# Designing a minibinder against 4-carboxymuconolactone decarboxylase

The target is 4-carboxymuconolactone decarboxylase.

Target sequence: MSKTPLDGEQVRREVMGDAYVDRALGNTTAFTQPLQDYLNEHAWGGVWNREGLERKTRSLITLAALTALKCPQELKGHVRGALNNGCTVEEIRETLLHCAAYAGAPAAIDAFRAAQEIIDEYQQKS

Starting binder: SDDDDLTEEERARYRREMEAYLRRLRRLAARLGPLARGGDAEVQRIYKYLQSVIRSLRRQLRKGEHLRNLAARFRRKADWFEEALAEEEAQ

In silico complex, binder last:
Amino acid sequence: MSKTPLDGEQVRREVMGDAYVDRALGNTTAFTQPLQDYLNEHAWGGVWNREGLERKTRSLITLAALTALKCPQELKGHVRGALNNGCTVEEIRETLLHCAAYAGAPAAIDAFRAAQEIIDEYQQKS
Amino acid sequence: SDDDDLTEEERARYRREMEAYLRRLRRLAARLGPLARGGDAEVQRIYKYLQSVIRSLRRQLRKGEHLRNLAARFRRKADWFEEALAEEEAQ
């Protein structure tokens, strides 16, 4: 197939899953549209689409950054994305624990609480 | 919602635009499907993505919210897939 134009939404769906992306884009307003366009183009199309790191590794780095920044709502989405993208619960745990040493225990505690909620949902089997 | 300032006539227009984009996307899926069955991994990824966008558009039409914004988004998306398919067919 010849060169296809880059589309960050495709990458975002592959990493985060359709349900997540449908919610994010379906709730977009005129006020929030430039932010969603920016995220799709630059984060997903520009960074996540690069070959230099595996997508699962990028997920763990993202979890660490969100932990340090104390963004638990965004962290929840990316825990779900990390699991979807092939990260194990153990890898997520070790990543967040590592953050306690470098970003501080309170940030790590908040991150563990948020992550536990998503891991419990994800590990439920039919 | 950012649809609060739309008249009923404007809401109906944007809904019709989105329905037209859905028809365009379905026609593209019909053309792309045989190429995806040909085994090219990139074409298969695009086909899977197209099907996701079709499902998303159908869901958003059922909700009926944010119609102006979504119509603009799905227009750009339909154009993107049309370009991607045209490039594939040129091979």

Every structure and outcome here comes from computer prediction, with nothing measured at the bench.

## Helix 2 and the turn into helix 3

Is the binder improved by Glu42→Ala?

Result: It appears not; predicted binding is about the same. Neither side chain at this helix 2 position makes steady contact with the target, so the starting design remains the incumbent.

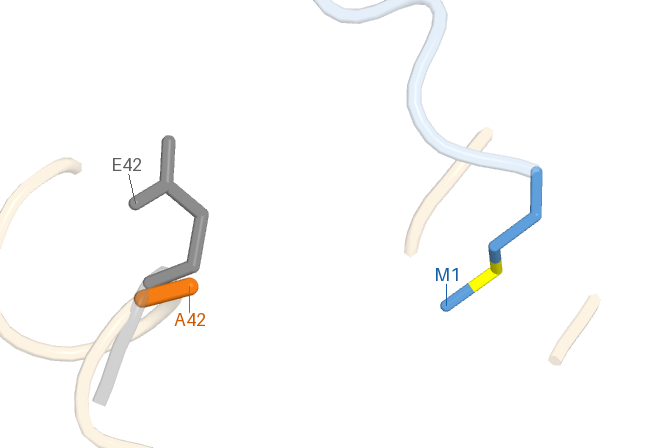
Glu42→Ala and the target's Met1, with the old side chain gray, the new one orange and target residues blue. In every panel, a dashed line is a polar contact in that particular model; some don't hold up in repeat predictions, and the text doesn't count them.

Is the His66→Asn variant a stronger binder?

Result: Yes, it is predicted to be stronger. In the loop before helix 3, histidine only grazes the target from Gly26 to Thr29, whereas asparagine hydrogen-bonds to the backbone of Leu25, Gly26 and Thr28. Its compact amide probably suits the backbone exposed where this target helix ends. The binder's Leu70 also settles against Leu25. This variant becomes the incumbent.

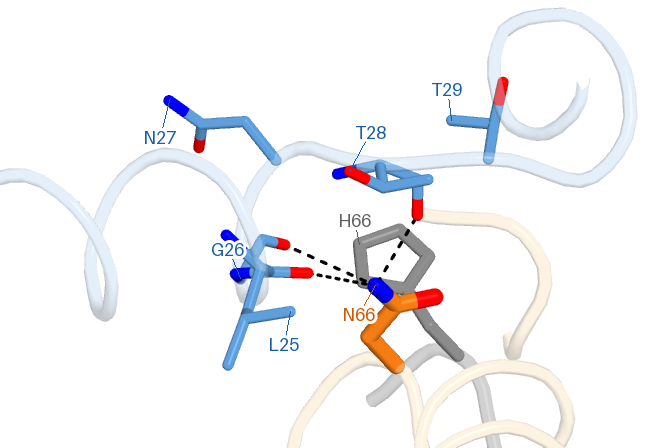
His66→Asn beside target residues Leu25 to Thr29.

Does the Asn69→Val variant lose affinity for the target?

Result: Yes, the model predicts a loss. Asparagine on helix 3 rests against the target's Thr29, and valine reaches Ala30 and Gln33 as well. Touching more residues need not mean fitting better, though these contacts give no clear cause for the decline. Asn69 stays.

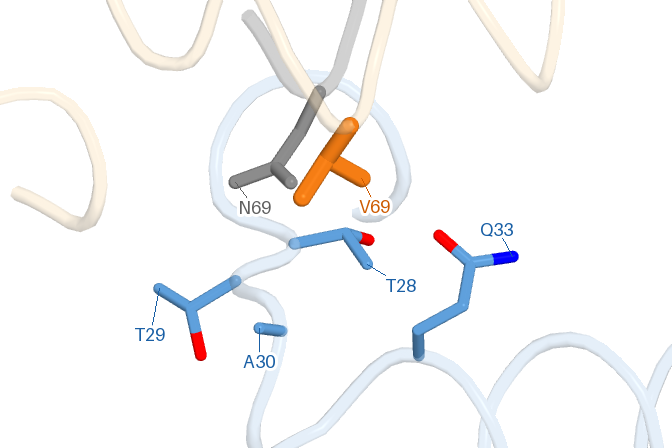
Asn69→Val with the target's Thr28, Thr29, Ala30 and Gln33.

## Around the target's Asp7 and Glu9

How does Leu70→Trp + Lys77→His + Glu88→Tyr change binding?

Result: It erodes predicted binding. On helix 3, Trp70 still meets the target's Leu25, and Tyr88 still lies against Met1 but without glutamate's backbone hydrogen bond. His77 replaces lysine's salt bridges to Asp7 and Glu9 with a hydrogen bond to Glu9. A mostly neutral histidine may serve this acidic patch poorly, but the mutations' effects cannot be separated. None is kept.

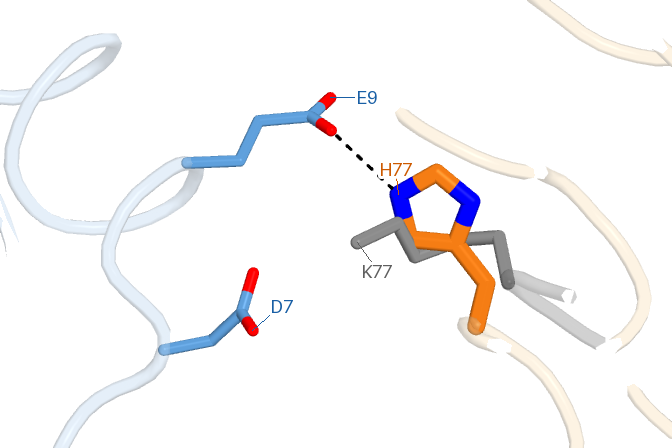
Lys77→His facing the target's Asp7 and Glu9.

Is the binder improved by Tyr49→Phe?

Result: It appears not; modelled binding worsens. On helix 2, tyrosine lies against the target's Asp7, Glu9, Gln10 and Arg13 and hydrogen-bonds to Asp7. Phenylalanine keeps the packing but lacks the hydroxyl, suggesting that the hydrogen bond matters.

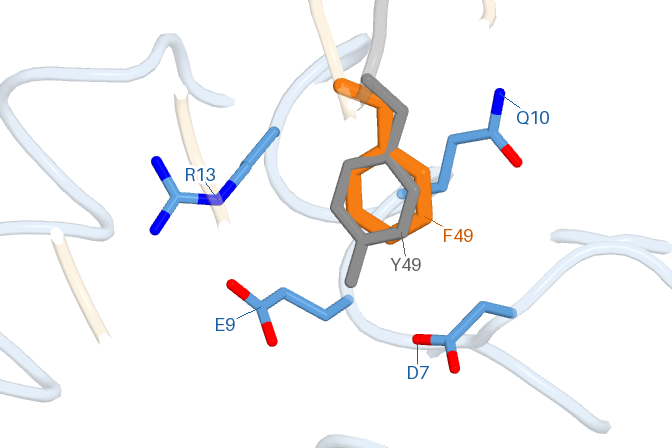
Tyr49→Phe among the target's Asp7, Glu9, Gln10 and Arg13.

Is the Tyr49→Met variant a stronger binder?

Result: No, it is predicted to be far weaker, and the model cannot place it reliably on the target. Flexible methionine offers neither the hydroxyl for Asp7 nor a flat ring to lay against the surrounding target side chains.

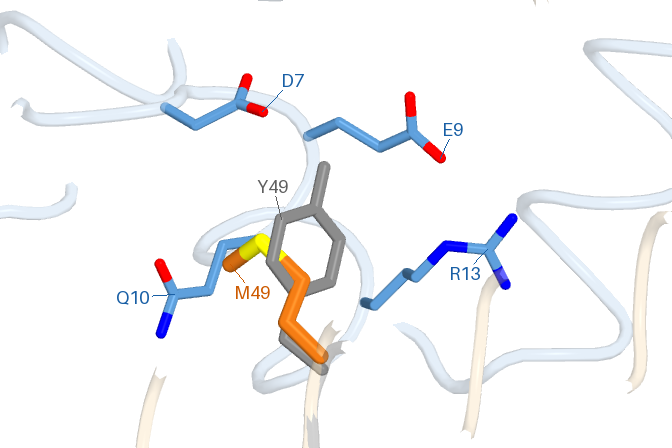
Tyr49→Met overlaid on the incumbent's pose, with the target's Asp7, Glu9, Gln10 and Arg13.

Does the Tyr49→Leu variant lose affinity?

Result: Yes, predicted affinity falls sharply, again with no dependable binding arrangement. Hydrophobic bulk alone seems insufficient. Since phenylalanine costs less than leucine or methionine, the ring probably contributes in its own right. Tyr49 stays.

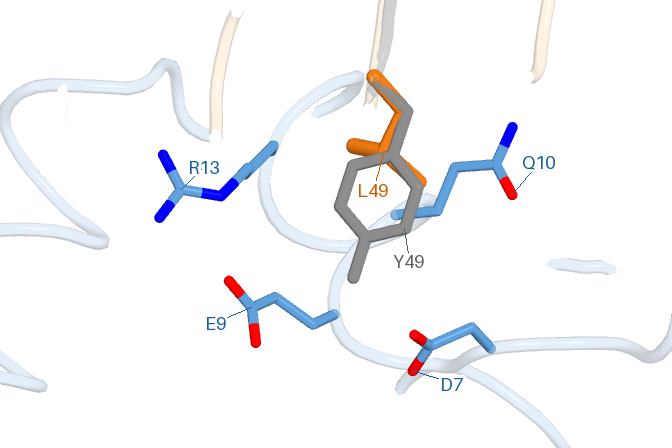
Tyr49→Leu overlaid on the incumbent's pose, with the target's Asp7, Glu9, Gln10 and Arg13.

What does Asn69→Gln + Lys77→Arg + Leu85→Val do to binding?

Result: It severely erodes computed binding. Along helix 3, position 69 shifts from the target's Thr29 to Ala30, and Val85 loses leucine's faint contact with Met1. Arg77 keeps the positive charge but not the salt bridges to Asp7 and Glu9, merely brushing Leu6 and Glu9. Side-chain geometry may matter as much as charge here, though any of the mutations could be responsible. All are dropped.

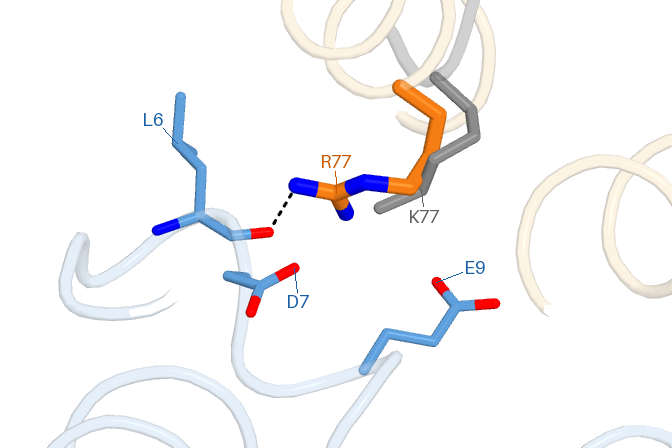
Lys77→Arg near the target's Leu6, Asp7 and Glu9.

## The target's N-terminus and the adjoining helix

Is the binder improved by Glu88→Arg?

Result: It appears not; the prediction hardly changes. Near the end of helix 3, glutamate lies against the target's Met1 and hydrogen-bonds to its backbone, while arginine finds no steady partner. The Met1 contact therefore looks dispensable. The incumbent stands.

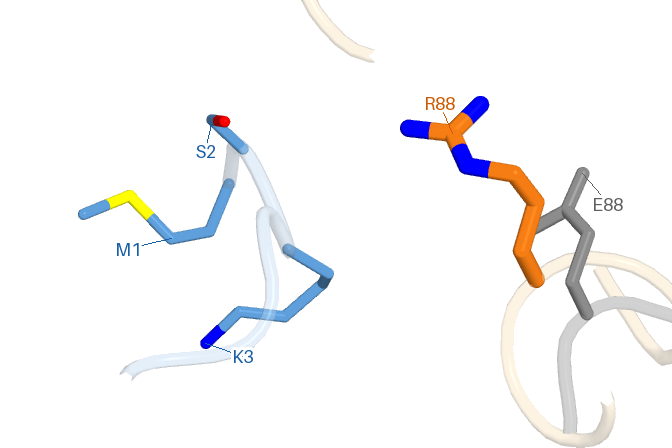
Glu88→Arg beside the target's Met1, Ser2 and Lys3.

Is the Ala84→Met variant a stronger binder?

Result: No, it is expected to bind about as well. Alanine on helix 3 skims the target's Met1, Thr4 and Pro5. The longer methionine makes no lasting contact, so it seems to find no pocket to fill and is not kept.

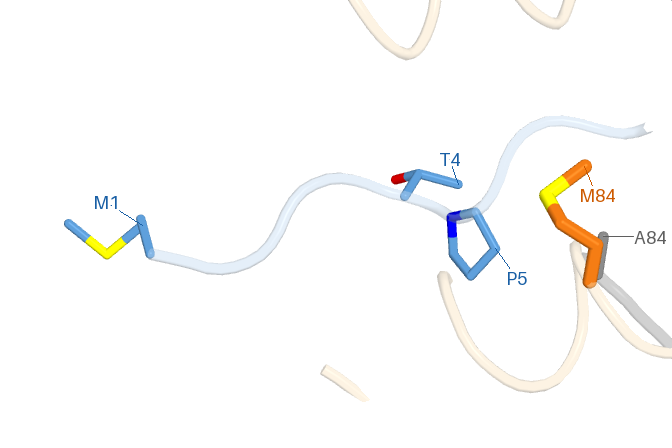
Ala84→Met near the target's Met1, Thr4 and Pro5.

Does the Ile46→Gln variant lose affinity?

Result: No, predicted affinity is preserved. This helix 2 position trades packing against the target's Thr4 for a hydrogen bond to Gln10. The exchange may simply be an even one, and Ile46 remains.

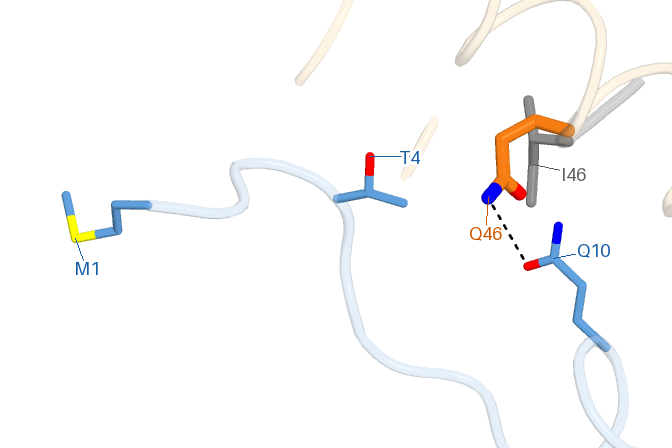
Ile46→Gln with the target's Met1, Thr4 and Gln10.

How does Tyr49→Trp + Asn66→His + Arg73→Phe change binding?

Result: Predicted binding drops steeply, with no trustworthy model of the complex. Tryptophan is bulkier than tyrosine and lacks its hydroxyl for the target's Asp7. His66 undoes the earlier gain at the loop, and Phe73 on helix 3 cannot form arginine's salt bridges to the target's Glu9 and Asp37. The blame cannot be apportioned, and the set is discarded.

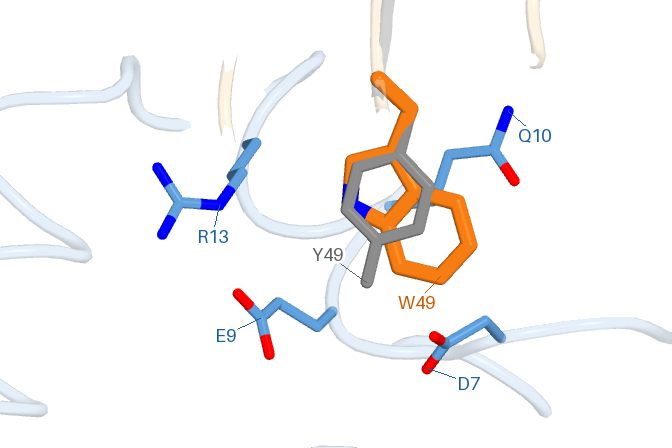
Tyr49→Trp overlaid on the incumbent's pose, with the target's Asp7, Glu9, Gln10 and Arg13.

Is the binder improved by Leu85→Ile?

Result: It appears not; modelled binding holds level. Leucine on helix 3 only brushes the target's Met1, and isoleucine has no steady contact, so little seems to be at stake. Leu85 stays.

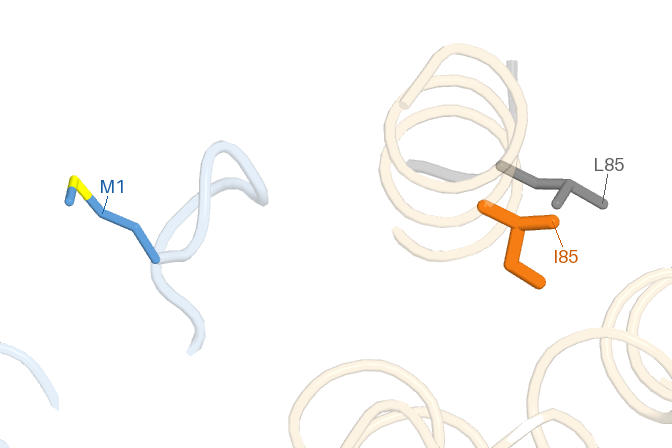
Leu85→Ile near the target's Met1.

Is the Tyr49→Asn + Ser56→Ala + Ala84→Met variant a stronger binder?

Result: No, it is predicted to be much weaker, and its position on the target is uncertain. Asparagine is polar but probably too short to stand in for tyrosine. Also on helix 2, Ala56 cannot make serine's hydrogen bonds to the target's Arg13 and Asp22. Met84 is neutral alone, so suspicion falls on the other two. The incumbent stands.

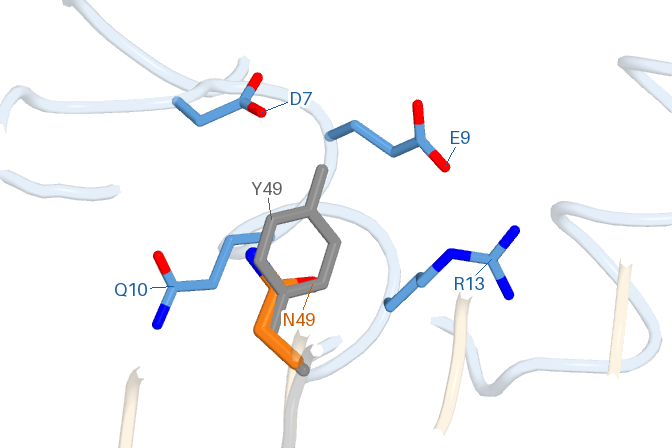
Tyr49→Asn overlaid on the incumbent's pose, with the target's Asp7, Glu9, Gln10 and Arg13.

Does the Glu88→Leu variant lose affinity?

Result: No, it gains predicted affinity. Position 88 leaves the target's Met1 and packs against Pro5, while the binder's Trp80 picks up Leu6. Arginine also gives up Met1 without any gain, so the benefit plausibly comes from leucine's nonpolar side chain meeting the proline ring. This variant becomes the incumbent.

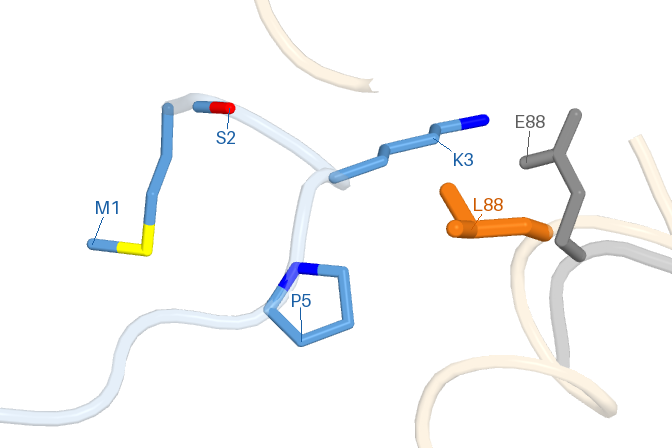
Glu88→Leu with the target's Met1, Ser2, Lys3 and Pro5.

## From the target's Leu25 back to Pro5

What does Tyr14→Lys + Gln60→Phe + Arg73→His do to binding?

Result: It boosts predicted binding. Position 14, on helix 1, makes no steady target contact before or after. On helix 2, Phe60 exchanges a hydrogen bond to the target's Asp22 backbone for packing across Asp22, Leu25 and Gly26.

In the incumbent, Arg73 sits close to the target's like-charged Arg13. His73 avoids that pairing, hydrogen-bonds to Glu9 and still rests on Leu25, although the binder's Arg76 loses its salt bridge to Asp37. Broader packing and reduced repulsion could both help, but neither is tested alone. All three mutations enter the incumbent.

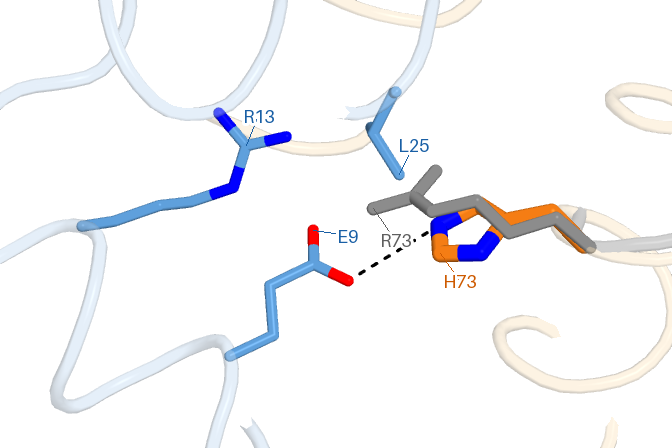
Arg73→His with the target's Glu9, Arg13 and Leu25.

Is the binder improved by Tyr49→Glu + Lys77→Asp + Glu87→Pro?

Result: It appears not; predicted binding worsens greatly, and no reliable placement emerges. Acidic residues replace the tyrosine and lysine that engage the target's Asp7 and Glu9, probably turning attraction into repulsion. Proline may also distort helix 3, where Glu87 meets the target's Pro5. Their separate costs are unknown, and none is kept.

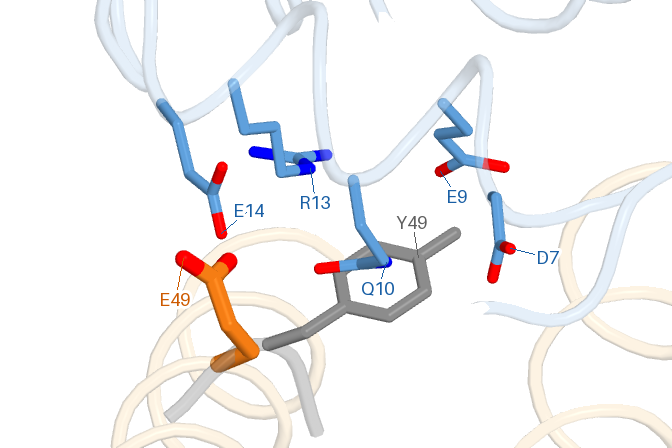
Tyr49→Glu overlaid on the incumbent's pose, with the target's Asp7, Glu9, Gln10, Arg13 and Glu14.

Is the Glu87→Met variant a stronger binder?

Result: No, it is modelled to bind about as well. Methionine keeps glutamate's contact with the target's Pro5 and adds Thr4, but the binder's Leu88 slips off Pro5 and Trp80 leaves Leu6. Packing seems to be redistributed without net gain, so Glu87 stays.

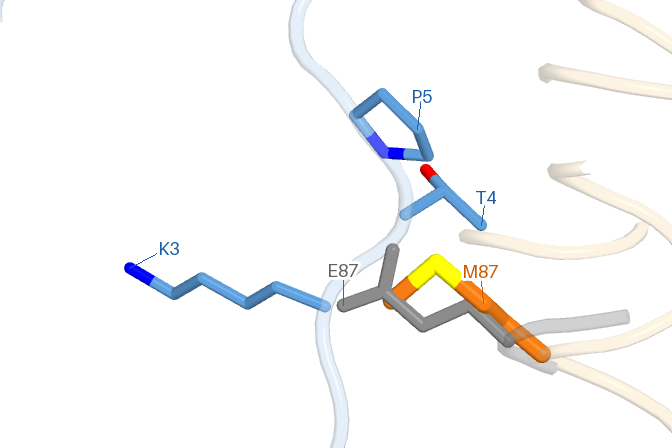
Glu87→Met beside the target's Lys3, Thr4 and Pro5.

Does the Trp80→Tyr variant lose affinity?

Result: No, computed affinity is preserved. Tryptophan on helix 3 covers the target's Pro5, Leu6 and Asp7. Tyrosine gives up Leu6 but adds a hydrogen bond to the Pro5 backbone, while the binder's Leu88 shifts to Thr4. Either ring seems to serve, and Trp80 remains.

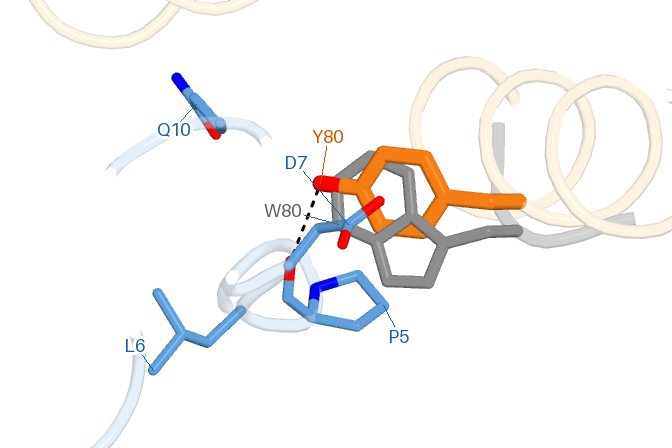
Trp80→Tyr with the target's Pro5, Leu6, Asp7 and Gln10.

## What this target wants

The best design carries Tyr14→Lys + Gln60→Phe + His66→Asn + Arg73→His + Glu88→Leu. It has a confidently modelled interface and is predicted to bind far better than the starting design.

Final binder: SDDDDLTEEERARKRREMEAYLRRLRRLAARLGPLARGGDAEVQRIYKYLQSVIRSLRRFLRKGENLRNLAAHFRRKADWFEEALAELEAQ

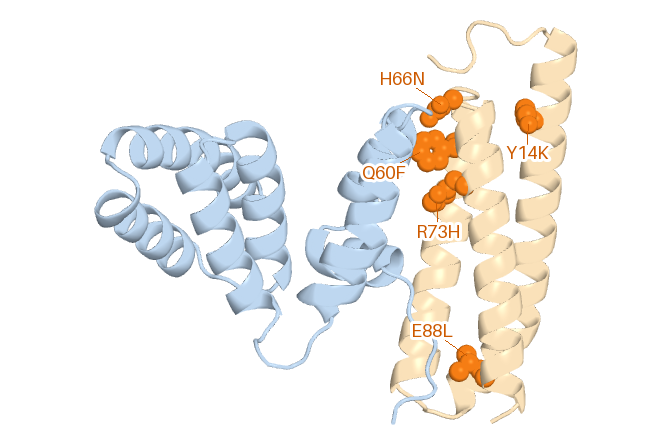
The final complex, with the target pale blue, the binder pale orange and the side chains that differ from the start as orange spheres.

Most clearly, the predictions favor tyrosine at binder position 49, with its ring against the target's Asp7, Glu9, Gln10 and Arg13 and its hydroxyl bonded to Asp7. Lys77 complements the same acidic patch, though its replacements are tested only in combinations. Along helix 2, the binder's Arg45 pairs with the target's Glu14, Ser52 and Arg55 with Asp18, and Ser56 and Arg59 with Asp22. These contacts are modelled, but none is probed individually.

Near the target's Leu25 to Thr29, the predictions favor a small amide at binder position 66 to bond with the backbone, and asparagine over valine at 69. The binder's Phe60, Leu70 and His73 surround Leu25, with Phe60 and His73 supported only as part of a set. At the target's Pro5, the model favors leucine at binder position 88 and accepts tryptophan or tyrosine at 80.

The substitutions tried singly at binder positions 42, 46, 84, 85 and 87 make little predicted difference, and contact with the target's Met1 seems expendable. The predictions argue against replacing Tyr49 and, more tentatively, against breaking Lys77's salt bridges, facing the target's Asp7 and Glu9 with acidic residues, or crowding its Arg13 with positive charge.